The target is a carboxypeptidase-like regulatory domain-containing protein from Streptomycetaceae: MHVNPPKHWGKYAGTVLGADDAGGTAPLAGATVRLDAKTSSHTLTTAEDGTFALWLDARDAPLTVTVTKDGYQPATAKVKIEKGETTIGDFTLKKAP

The starting binder is a nanobody (VHH) of 122 residues: QVQLVESGGGLVQAGGSLRLSCAASGSISSLDLMGWYRQAPGKQRELVAVINDYGGTYYADSVEGRSTISSDNAKNTVYLQLSSLKPEDTAVYYCNAIELDEGVPGSKYDYWGQGTQVTVSS

Modelled complex:
């Protein structure tokens, strides 16, 4: 099946890592990635490898992205999306101080 | 510099309610994420709730259904309404705010309040 994304859409993708007690990082599955845009909101859950992705209308950017997982301090970012491009937005969550 | 001041803590009987407030002051351009954490004696500080600048909210499982986070018009003040309080909700509650640095992608300023004690008696 050959499906092209709509003309004005771009892809937002990334990986969420969790910092461990040994100072390393590992993929953080089951984290919530909320995307708030001009006219829409989206909620994603990270896969077993910590990844997420969504195609969306680039004209609805910029996005406010909020990443949460119980046991970790939330992260947030503002993200611009360009049509026809993949924008990478990686996060590393740490425990609360 | 941003200063966060919590208020509204105190002693309450189990089943009761409290409303915590956190006011931000100082040299503020905008706060991108605000929230509440709590720390009980002998335990790690844990997230309770956060609210972003679009009004999106997130709650820890331990308080979901028993708490509501909200923000004031200017988003420089946030509230945490706690209800159906249990003795295990006894903790110091801390306000946290994150301000993203527009000039350096990925950079942020992280602010913490001094904490307000909530004690729930049985």
């Amino acid at each position: 099946m050959h499906v092209n994304p709509p003309k004005h859409w771009g892809k937002y993708a990334g990986t969420v890592l969790g910092a461990d007690d040994a100072g390393g990082t590992a993929p953080l599955a089951g984290a919530t990635v909320r995307l708030d845009a001009k006219t829409s909101s989206h909620t994603l859950t990270t896969a077993e490898d910590g990844t997420f992705a969504l195609w969306l209308d680039a004209r609805d950017a910029p996005l406010t992205v909020t990443v949460t997982k119980d046991g970790y301090q939330p992260a947030t970012a503002k993200v611009k999306i360009e049509k026809g491009e993949t924008t990478i937005g990686d996060f590393t969550l740490k425990k609360a101080p | 510099q941003v200063q966060l001041v919590e208020s509204g803590g105190g002693l309450v009987q189990a089943g009761g309610s409290l409303r915590l407030s956190c006011a931000a002051s100082g040299s503020i351009s905008s706060l991108d994420l605000m929230g509440w954490y709590r720390q009980a004696p002998g335990k790690q500080r844990e997230l309770v709730a956060v609210i972003n600048d679009y009004g999106g909210t997130y709650y820890a499982d331990s308080v979901e259904g028993r708490s509501t986070i909200s923000s004031d018009n200017a988003k420089n003040t946030v509230y945490l309404q706690l209800s159906s309080l249990k003795p295990e909700d006894t903790a110091v509650y801390y306000c946290n705010a994150i301000e993203l640095d527009e000039g350096v992608p990925g950079s942020k300023y992280d602010y913490w309040g001094q904490g307000t004690q909530v004690t729930v008696s049985s």

The site is a threonine-rich strand surface comprising target Thr32, Thr64, Thr66, Thr68 and Thr76, with charged Arg34, Asp36 and Lys78 alongside. Target loops contribute Asp70, Gln73, Pro74, Ala96 and Pro97. In the starting design, the nanobody's CDR loops mainly meet the strands, while its framework lies against the target loops. Numbering is sequential along each chain and follows no antibody scheme. All structures and binding effects here are computed, so experiments could show something different. Each variant is built on the running best, initially the starting design, and compared with it.

The change p.Tyr54Gly removes a CDR2 ring that rests against target Asp36, Ala37 and Thr64. Predicted binding is much weaker, and no reliable complex emerges. Both the lost contact surface and the added flexibility of glycine may contribute.

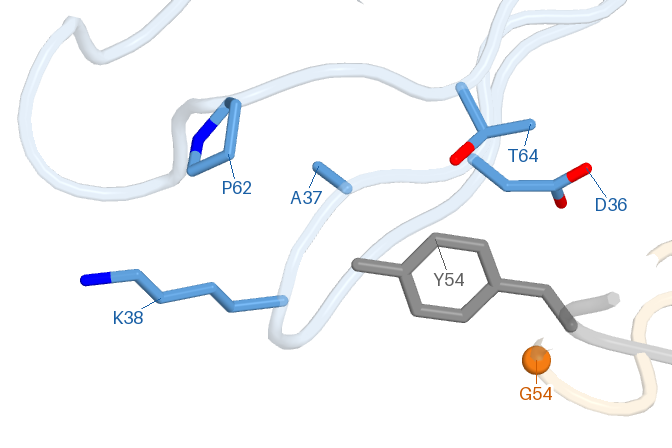
The p.Tyr54Gly site is shown with target Asp36, Ala37 and Thr64, with the old side chain gray, the new one orange and target residues blue, as in all close-ups. Dashes in these pictures mark polar contacts in a single prediction; some don't hold up in repeat predictions, and the text doesn't count them.

Also in CDR2, p.Gly56Glu adds an acidic side chain where glycine only grazes target Arg34. This is expected to hurt greatly, and the nanobody's placement becomes uncertain. Glutamate could in principle pair with the arginine, but nearby target Asp36 may repel it.

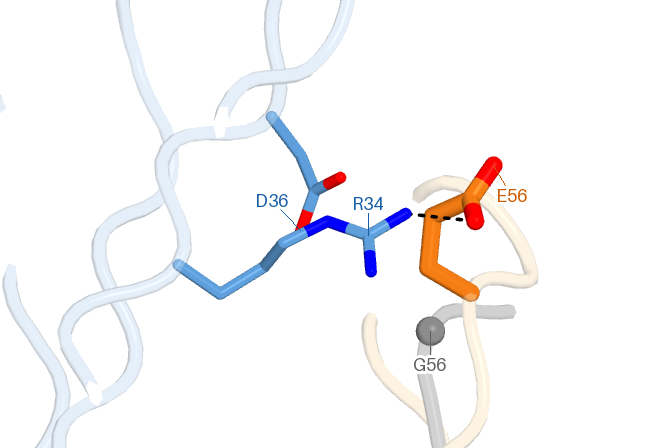
The p.Gly56Glu change is shown beside target Arg34 and Asp36.

The p.Asn52Tyr variant replaces a CDR2 amide that hydrogen bonds to target Asp36 and Thr66 and contacts Thr64. Its predicted binding is far weaker, with no dependable binding geometry. A bulky ring probably cannot reproduce the short polar links that asparagine makes.

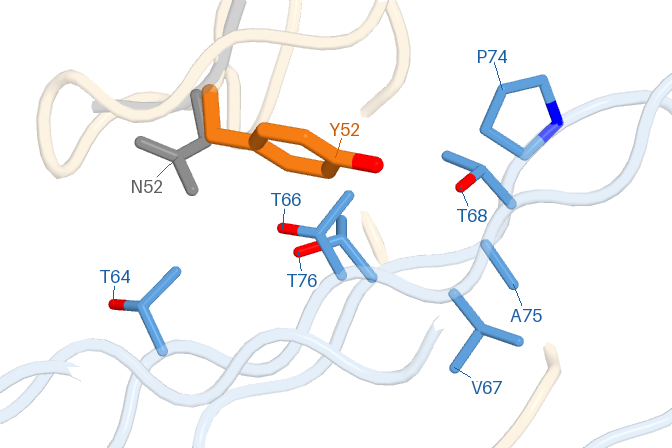
The p.Asn52Tyr variant is laid onto the earlier design's pose near target Thr64, Thr66 and Thr76.

At the base of CDR3, p.Asn96Ala shortens a residue in marginal contact with target Gln73. The change is expected to hurt severely and leaves the complex poorly defined. So faint a contact does not explain the loss, although the asparagine might support the loop's shape.

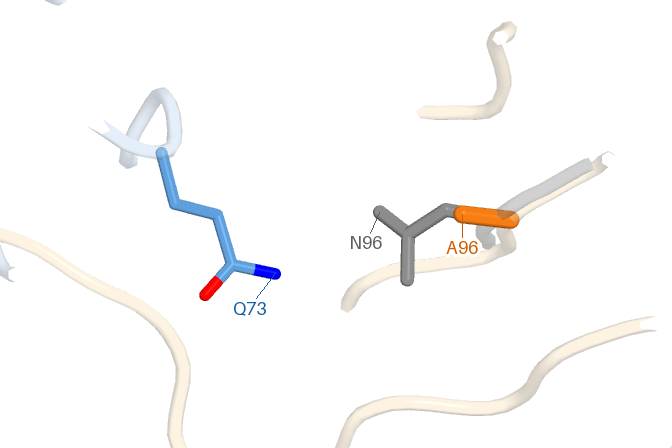
The p.Asn96Ala variant is overlaid on the earlier pose beside target Gln73.

In CDR3, p.Leu100Phe puts an aromatic ring in place of a leucine lying against target Thr76 and Ala77. Predicted binding is much weaker, and the nanobody cannot be placed reliably. The larger, more rigid side chain may be hard to accommodate in this version of the interface.

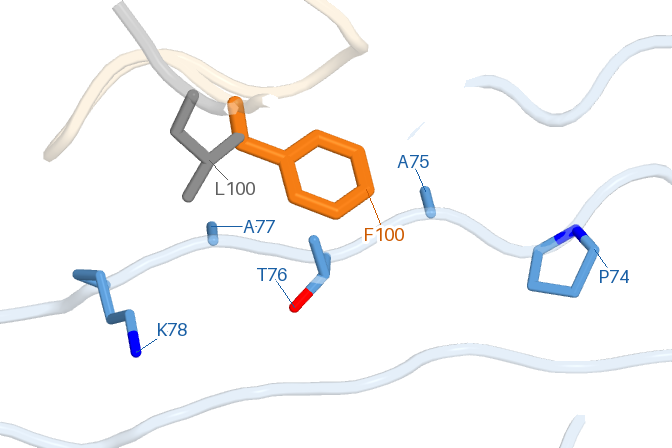
The p.Leu100Phe variant is superimposed on the earlier pose with target Thr76, Ala77 and Lys78.

The CDR1 change p.Leu33Ile alters the branching of a side chain that contacts target Thr66 and Thr76. It is expected to hurt greatly, and no trustworthy pose results. The two residues share size and hydrophobic character, so shape or backbone preference is the likely cause.

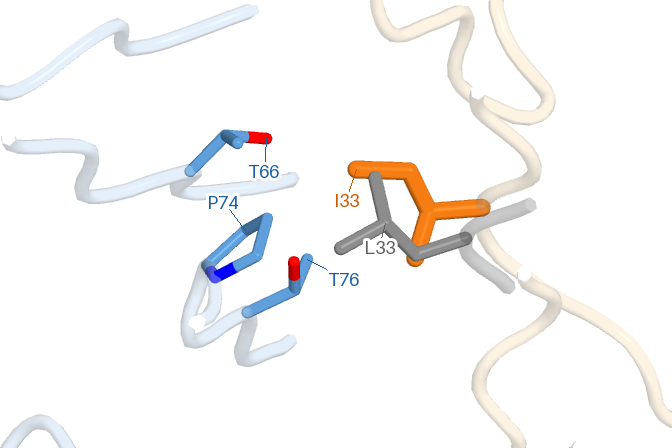
The p.Leu33Ile change is shown with target Thr66, Pro74 and Thr76.

With p.Leu100Arg, a long cationic side chain replaces the CDR3 leucine on target Thr76 and Ala77. Predicted binding is far weaker, and the bound arrangement is unresolved. The methyl groups of this patch plausibly suit a nonpolar partner better than a charge that needs water or a counterion.

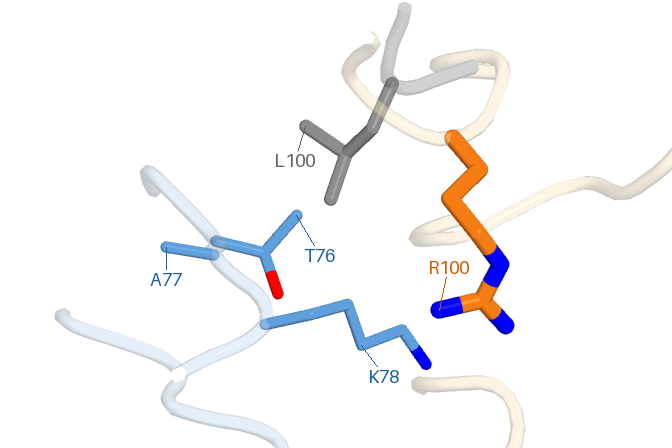
The p.Leu100Arg variant is laid onto the earlier pose beside target Thr76, Ala77 and Lys78.

The p.Asn52Glu variant lengthens and charges the CDR2 residue that hydrogen bonds to target Asp36 and Thr66. The substitution is expected to hurt severely and yields no reliable complex. Glutamate lacks the amide's hydrogen bond donor and may repel target Asp36. Together with the tyrosine result, this suggests a need for a compact, neutral polar residue.

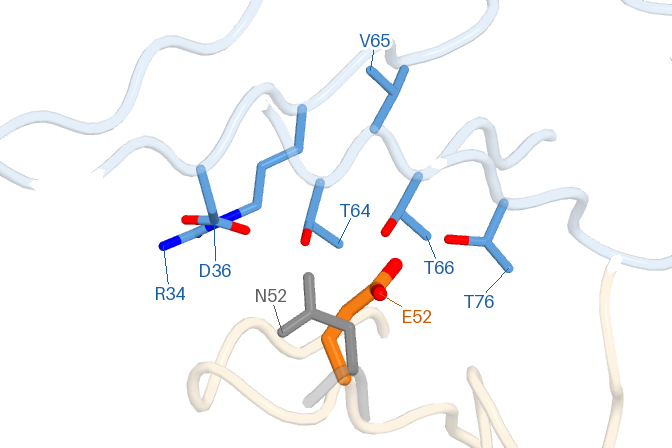
The p.Asn52Glu variant is overlaid on the earlier pose with target Asp36, Thr64 and Thr66.

In CDR3, p.Ile98Leu reshapes a side chain that only brushes target Pro74 and Thr76. Predicted binding is much weaker, with the orientation left in doubt. These slight contacts do not account for the result, and an effect on CDR3 conformation is only a possibility.

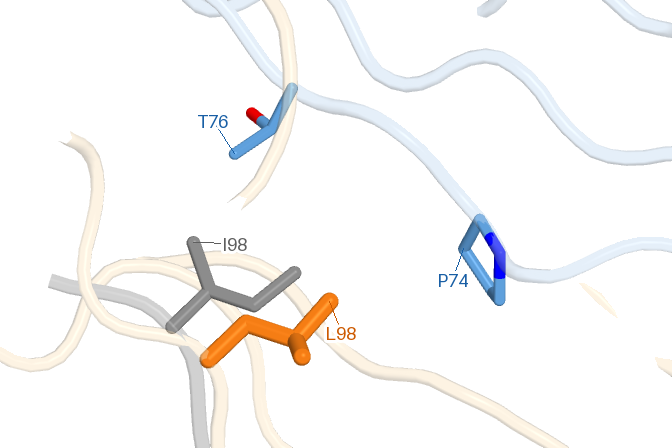
The p.Ile98Leu change is shown near target Pro74 and Thr76.

The p.Tyr58His change places a smaller ring at a CDR2 position that contacts target Thr32 and Thr68. Predicted binding is stronger, and the variant becomes the running best. Histidine gives up the contact with target Thr32 but stays against Thr68 and adds a hydrogen bond to it. A compact ring with polar nitrogens appears well matched to the threonine hydroxyl.

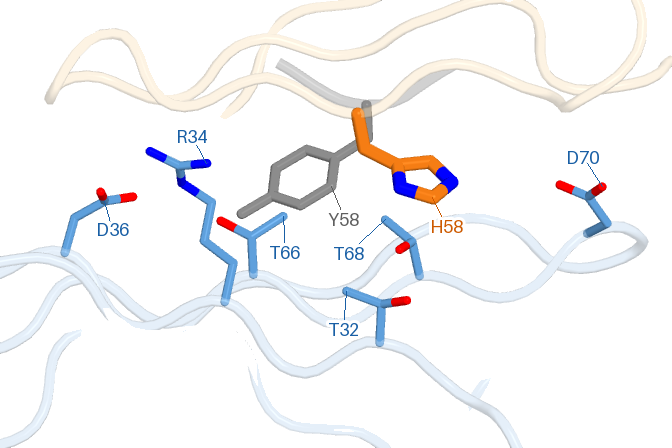
The p.Tyr58His change is shown with target Thr32, Thr68 and Asp70.

On the His58 background, p.Leu100Phe again replaces the CDR3 leucine that meets target Thr76 and Ala77. It is expected to hurt greatly, and the complex cannot be modelled with confidence. The change at binder position 58 evidently does not make the ring acceptable, so leucine stays.

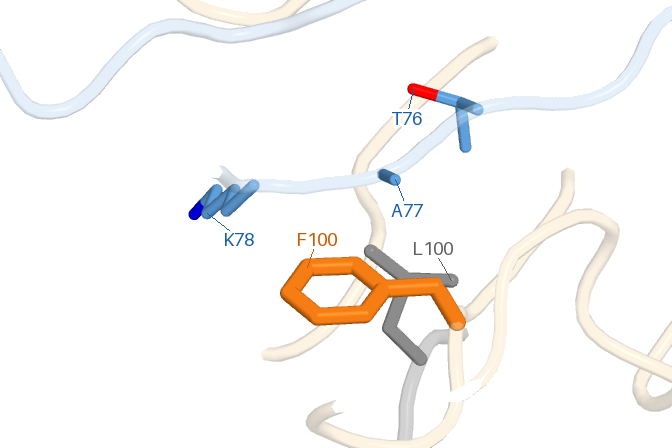
The p.Leu100Phe change is shown against target Thr76, Ala77 and Lys78.

The p.Tyr54Asp variant replaces a CDR2 tyrosine that contacts target Asp36, Ala37 and Thr64 and now also hydrogen bonds to the Pro62 backbone. Predicted binding is weaker. Aspartate makes only a hydrogen bond to target Thr64, and the wider interface shifts. Binder Asp32 loses its salt bridge to target Lys78, framework Leu47 moves from target Pro74 to Thr68, and framework Glu46 approaches the like-charged target Asp70. As with glycine, losing the ring's broad contact is a likely cause.

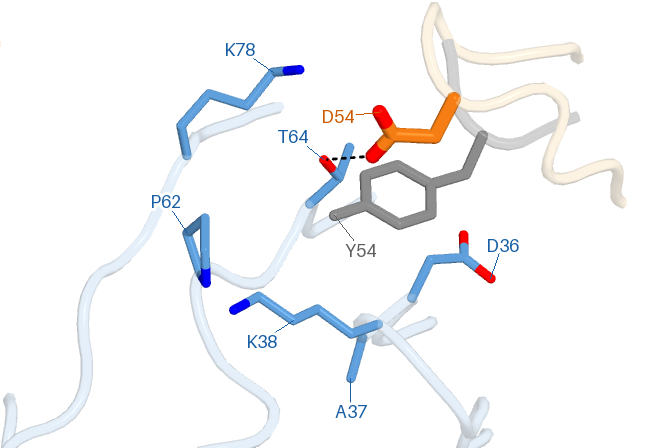
The p.Tyr54Asp change is shown with target Asp36, Ala37, Pro62 and Thr64.

In CDR1, p.Asp32Thr substitutes a neutral, branched residue for an aspartate that forms a salt bridge with target Lys78. Predicted binding is much stronger, and the change joins His58 in the running best. The new threonine lies against target Thr76 and Lys78. Contacts also form between binder Asp53 and target Thr64, binder Tyr54 and target Lys38, and binder Ile98 and target Thr76. Because binder Asp53 can also pair with the lysine, a second acid may be worth less than a close fit.

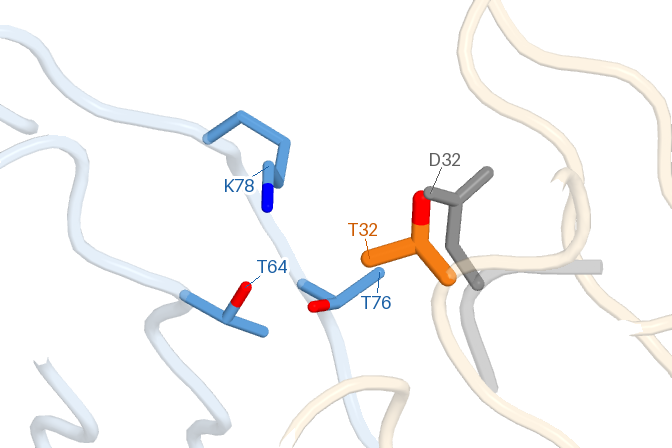
The p.Asp32Thr change is shown beside target Thr64, Thr76 and Lys78.

The p.Gly56Tyr variant adds a ring where the CDR2 glycine scarcely reaches target Arg34 and Asp36. This is expected to help and is carried forward. Tyrosine settles against target Arg34 and Thr66, although binder Tyr54 loses its links to target Lys38 and Pro62, and binder Asp53 sits less closely on target Thr64. The flat ring probably covers open surface along the arginine without the negative charge that glutamate brings.

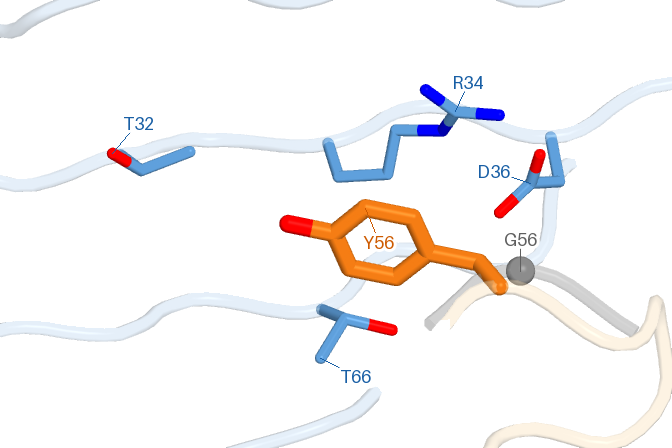
The p.Gly56Tyr change is shown with target Arg34, Asp36 and Thr66.

At the same position, p.Tyr56Leu exchanges the ring on target Arg34 and Thr66 for an aliphatic side chain. Predicted binding is far weaker, so tyrosine is retained. Leucine still reaches target Arg34 but contacts Asp36 in place of Thr66. A purely nonpolar group likely suits these charged neighbours poorly, which suggests that bulk alone is insufficient.

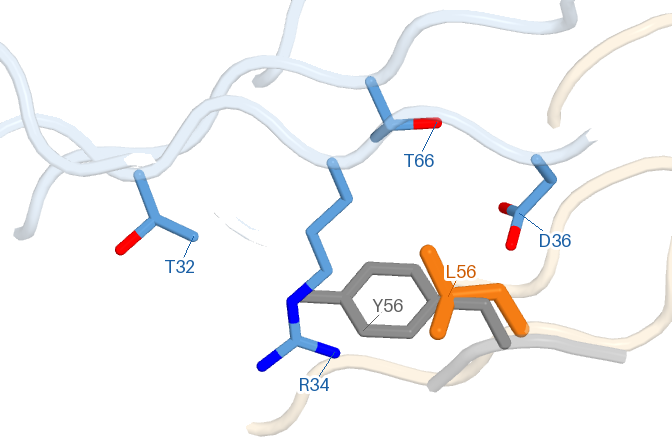
The p.Tyr56Leu change is shown near target Arg34, Asp36 and Thr66.

The CDR2 change p.Asp53Asn neutralizes a residue that hydrogen bonds to target Thr64 and forms a salt bridge with Lys78. It is expected to hurt and is not kept. Asparagine makes neither interaction and only skims target Thr64, while framework Arg45 shifts from target Ala96 to Pro97. Since size hardly changes, the charge probably matters, particularly with binder position 32 now neutral.

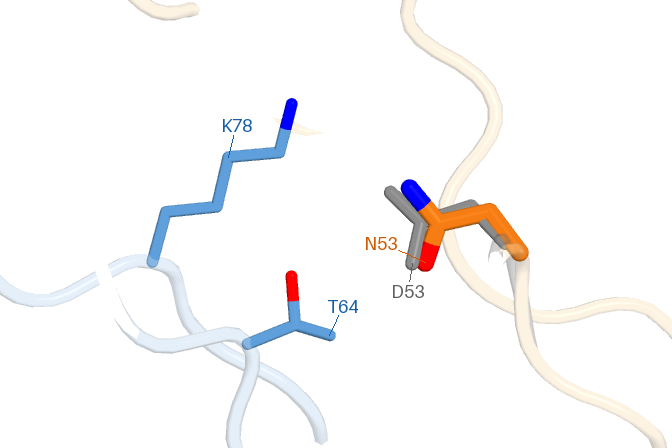
The p.Asp53Asn change is shown with target Thr64 and Lys78.

With binder Thr32 and Tyr56 in place, p.Leu100Phe replaces a leucine that now spans target Thr76, Ala77 and Lys78. Predicted binding is essentially unchanged, and the running best keeps leucine. Phenylalanine touches the same residues, with added contact between binder Thr32 and target Lys78 and between binder Asp53 and target Thr64. Tolerance of this ring thus appears to depend on the surrounding sequence, though the roles of the two intervening changes cannot be separated.

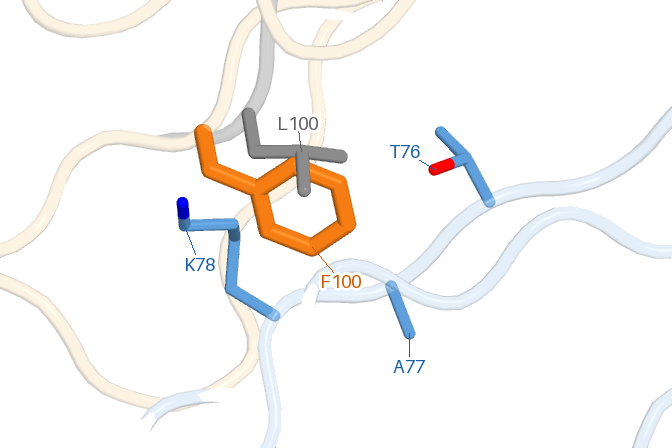
The p.Leu100Phe change is shown alongside target Thr76, Ala77 and Lys78.

The p.His58Phe variant puts a nonpolar ring in place of the CDR2 histidine, which at this stage rests on target Thr68 without its earlier hydrogen bond. Predicted binding is weaker. Phenylalanine contacts target Thr68 and Lys69, and framework Asp61 gains a backbone hydrogen bond and closer contact with target Asp70. The added contacts do not readily explain the loss, but both larger rings fare worse than histidine here, hinting at a size preference.

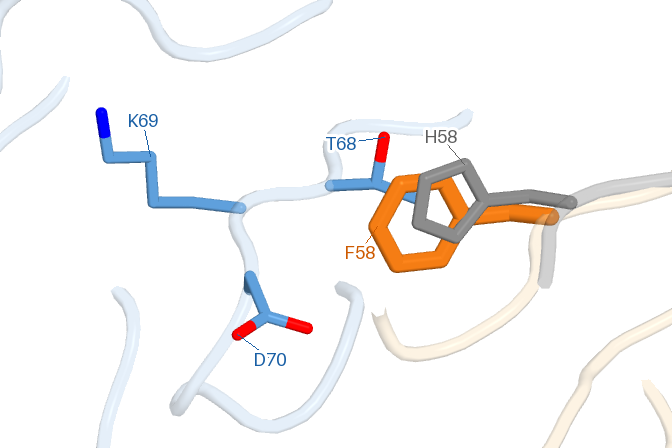
The p.His58Phe change is shown with target Thr68, Lys69 and Asp70.

In CDR1, p.Leu33His introduces a polar ring where leucine sits against target Thr66 and Thr76. The change is expected to hurt greatly. Histidine hydrogen bonds to target Thr66 and keeps contact with Thr76, and framework Gln44 reaches target Pro97. However, binder Thr32 parts from target Thr76, and framework Tyr37 from target Gln73 and Ala96. Taken with the isoleucine result, this suggests that leucine's particular shape helps seat the nanobody.

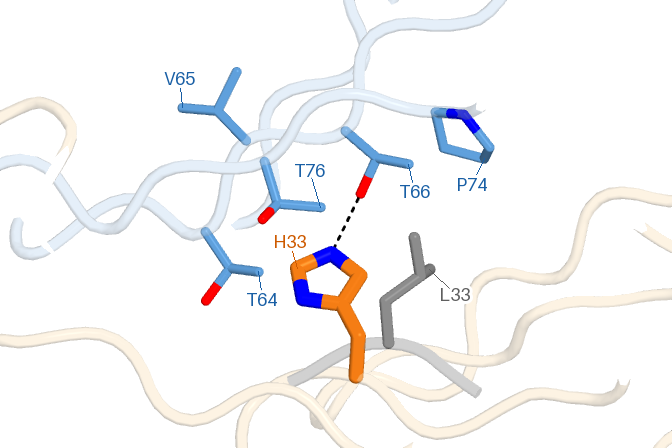
The p.Leu33His change is shown beside target Thr66, Pro74 and Thr76.

The best design overall is p.Asp32Thr + p.Gly56Tyr + p.Tyr58His, with a confidently modelled interface and much stronger predicted binding than the start. Its sequence is: QVQLVESGGGLVQAGGSLRLSCAASGSISSLTLMGWYRQAPGKQRELVAVINDYGYTHYADSVEGRSTISSDNAKNTVYLQLSSLKPEDTAVYYCNAIELDEGVPGSKYDYWGQGTQVTVSS

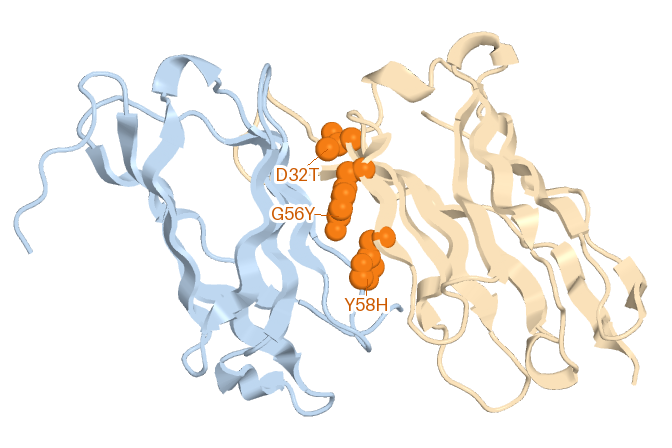
The whole final complex is shown with the target in pale blue, the binder in pale orange and the side chains that differ from the start as orange spheres.

The predictions favor a binder that fits the threonine-rich strands closely and uses charge sparingly. In CDR2, they favor a small amide at position 52 for target Asp36 and Thr66, and an acid at 53 for target Thr64 and Lys78. Tyrosines are preferred at 54, over target Asp36, Ala37 and Thr64, and at 56, against target Arg34 and Thr66, with histidine at 58 beside target Thr68. In CDR1, neutral threonine at 32 and leucine at 33 cover target Thr76. In CDR3, position 100 favors a nonpolar side chain, most consistently leucine, and Asn96 and Ile98 are best retained despite their faint initial contacts. Framework Tyr37, Arg45, Leu47 and Trp112 cover the target loops, although no variant tests them.

The predictions disfavor removing the rings at binder positions 54 and 56, placing glutamate at 52 or 56, enlarging 52 or 58, neutralizing 53, and putting arginine at 100. Even exchanges between leucine and isoleucine at 33 and 98 are expected to hurt greatly, and an extra hydrogen bond or salt bridge does not ensure stronger predicted binding when the surrounding fit is poorer.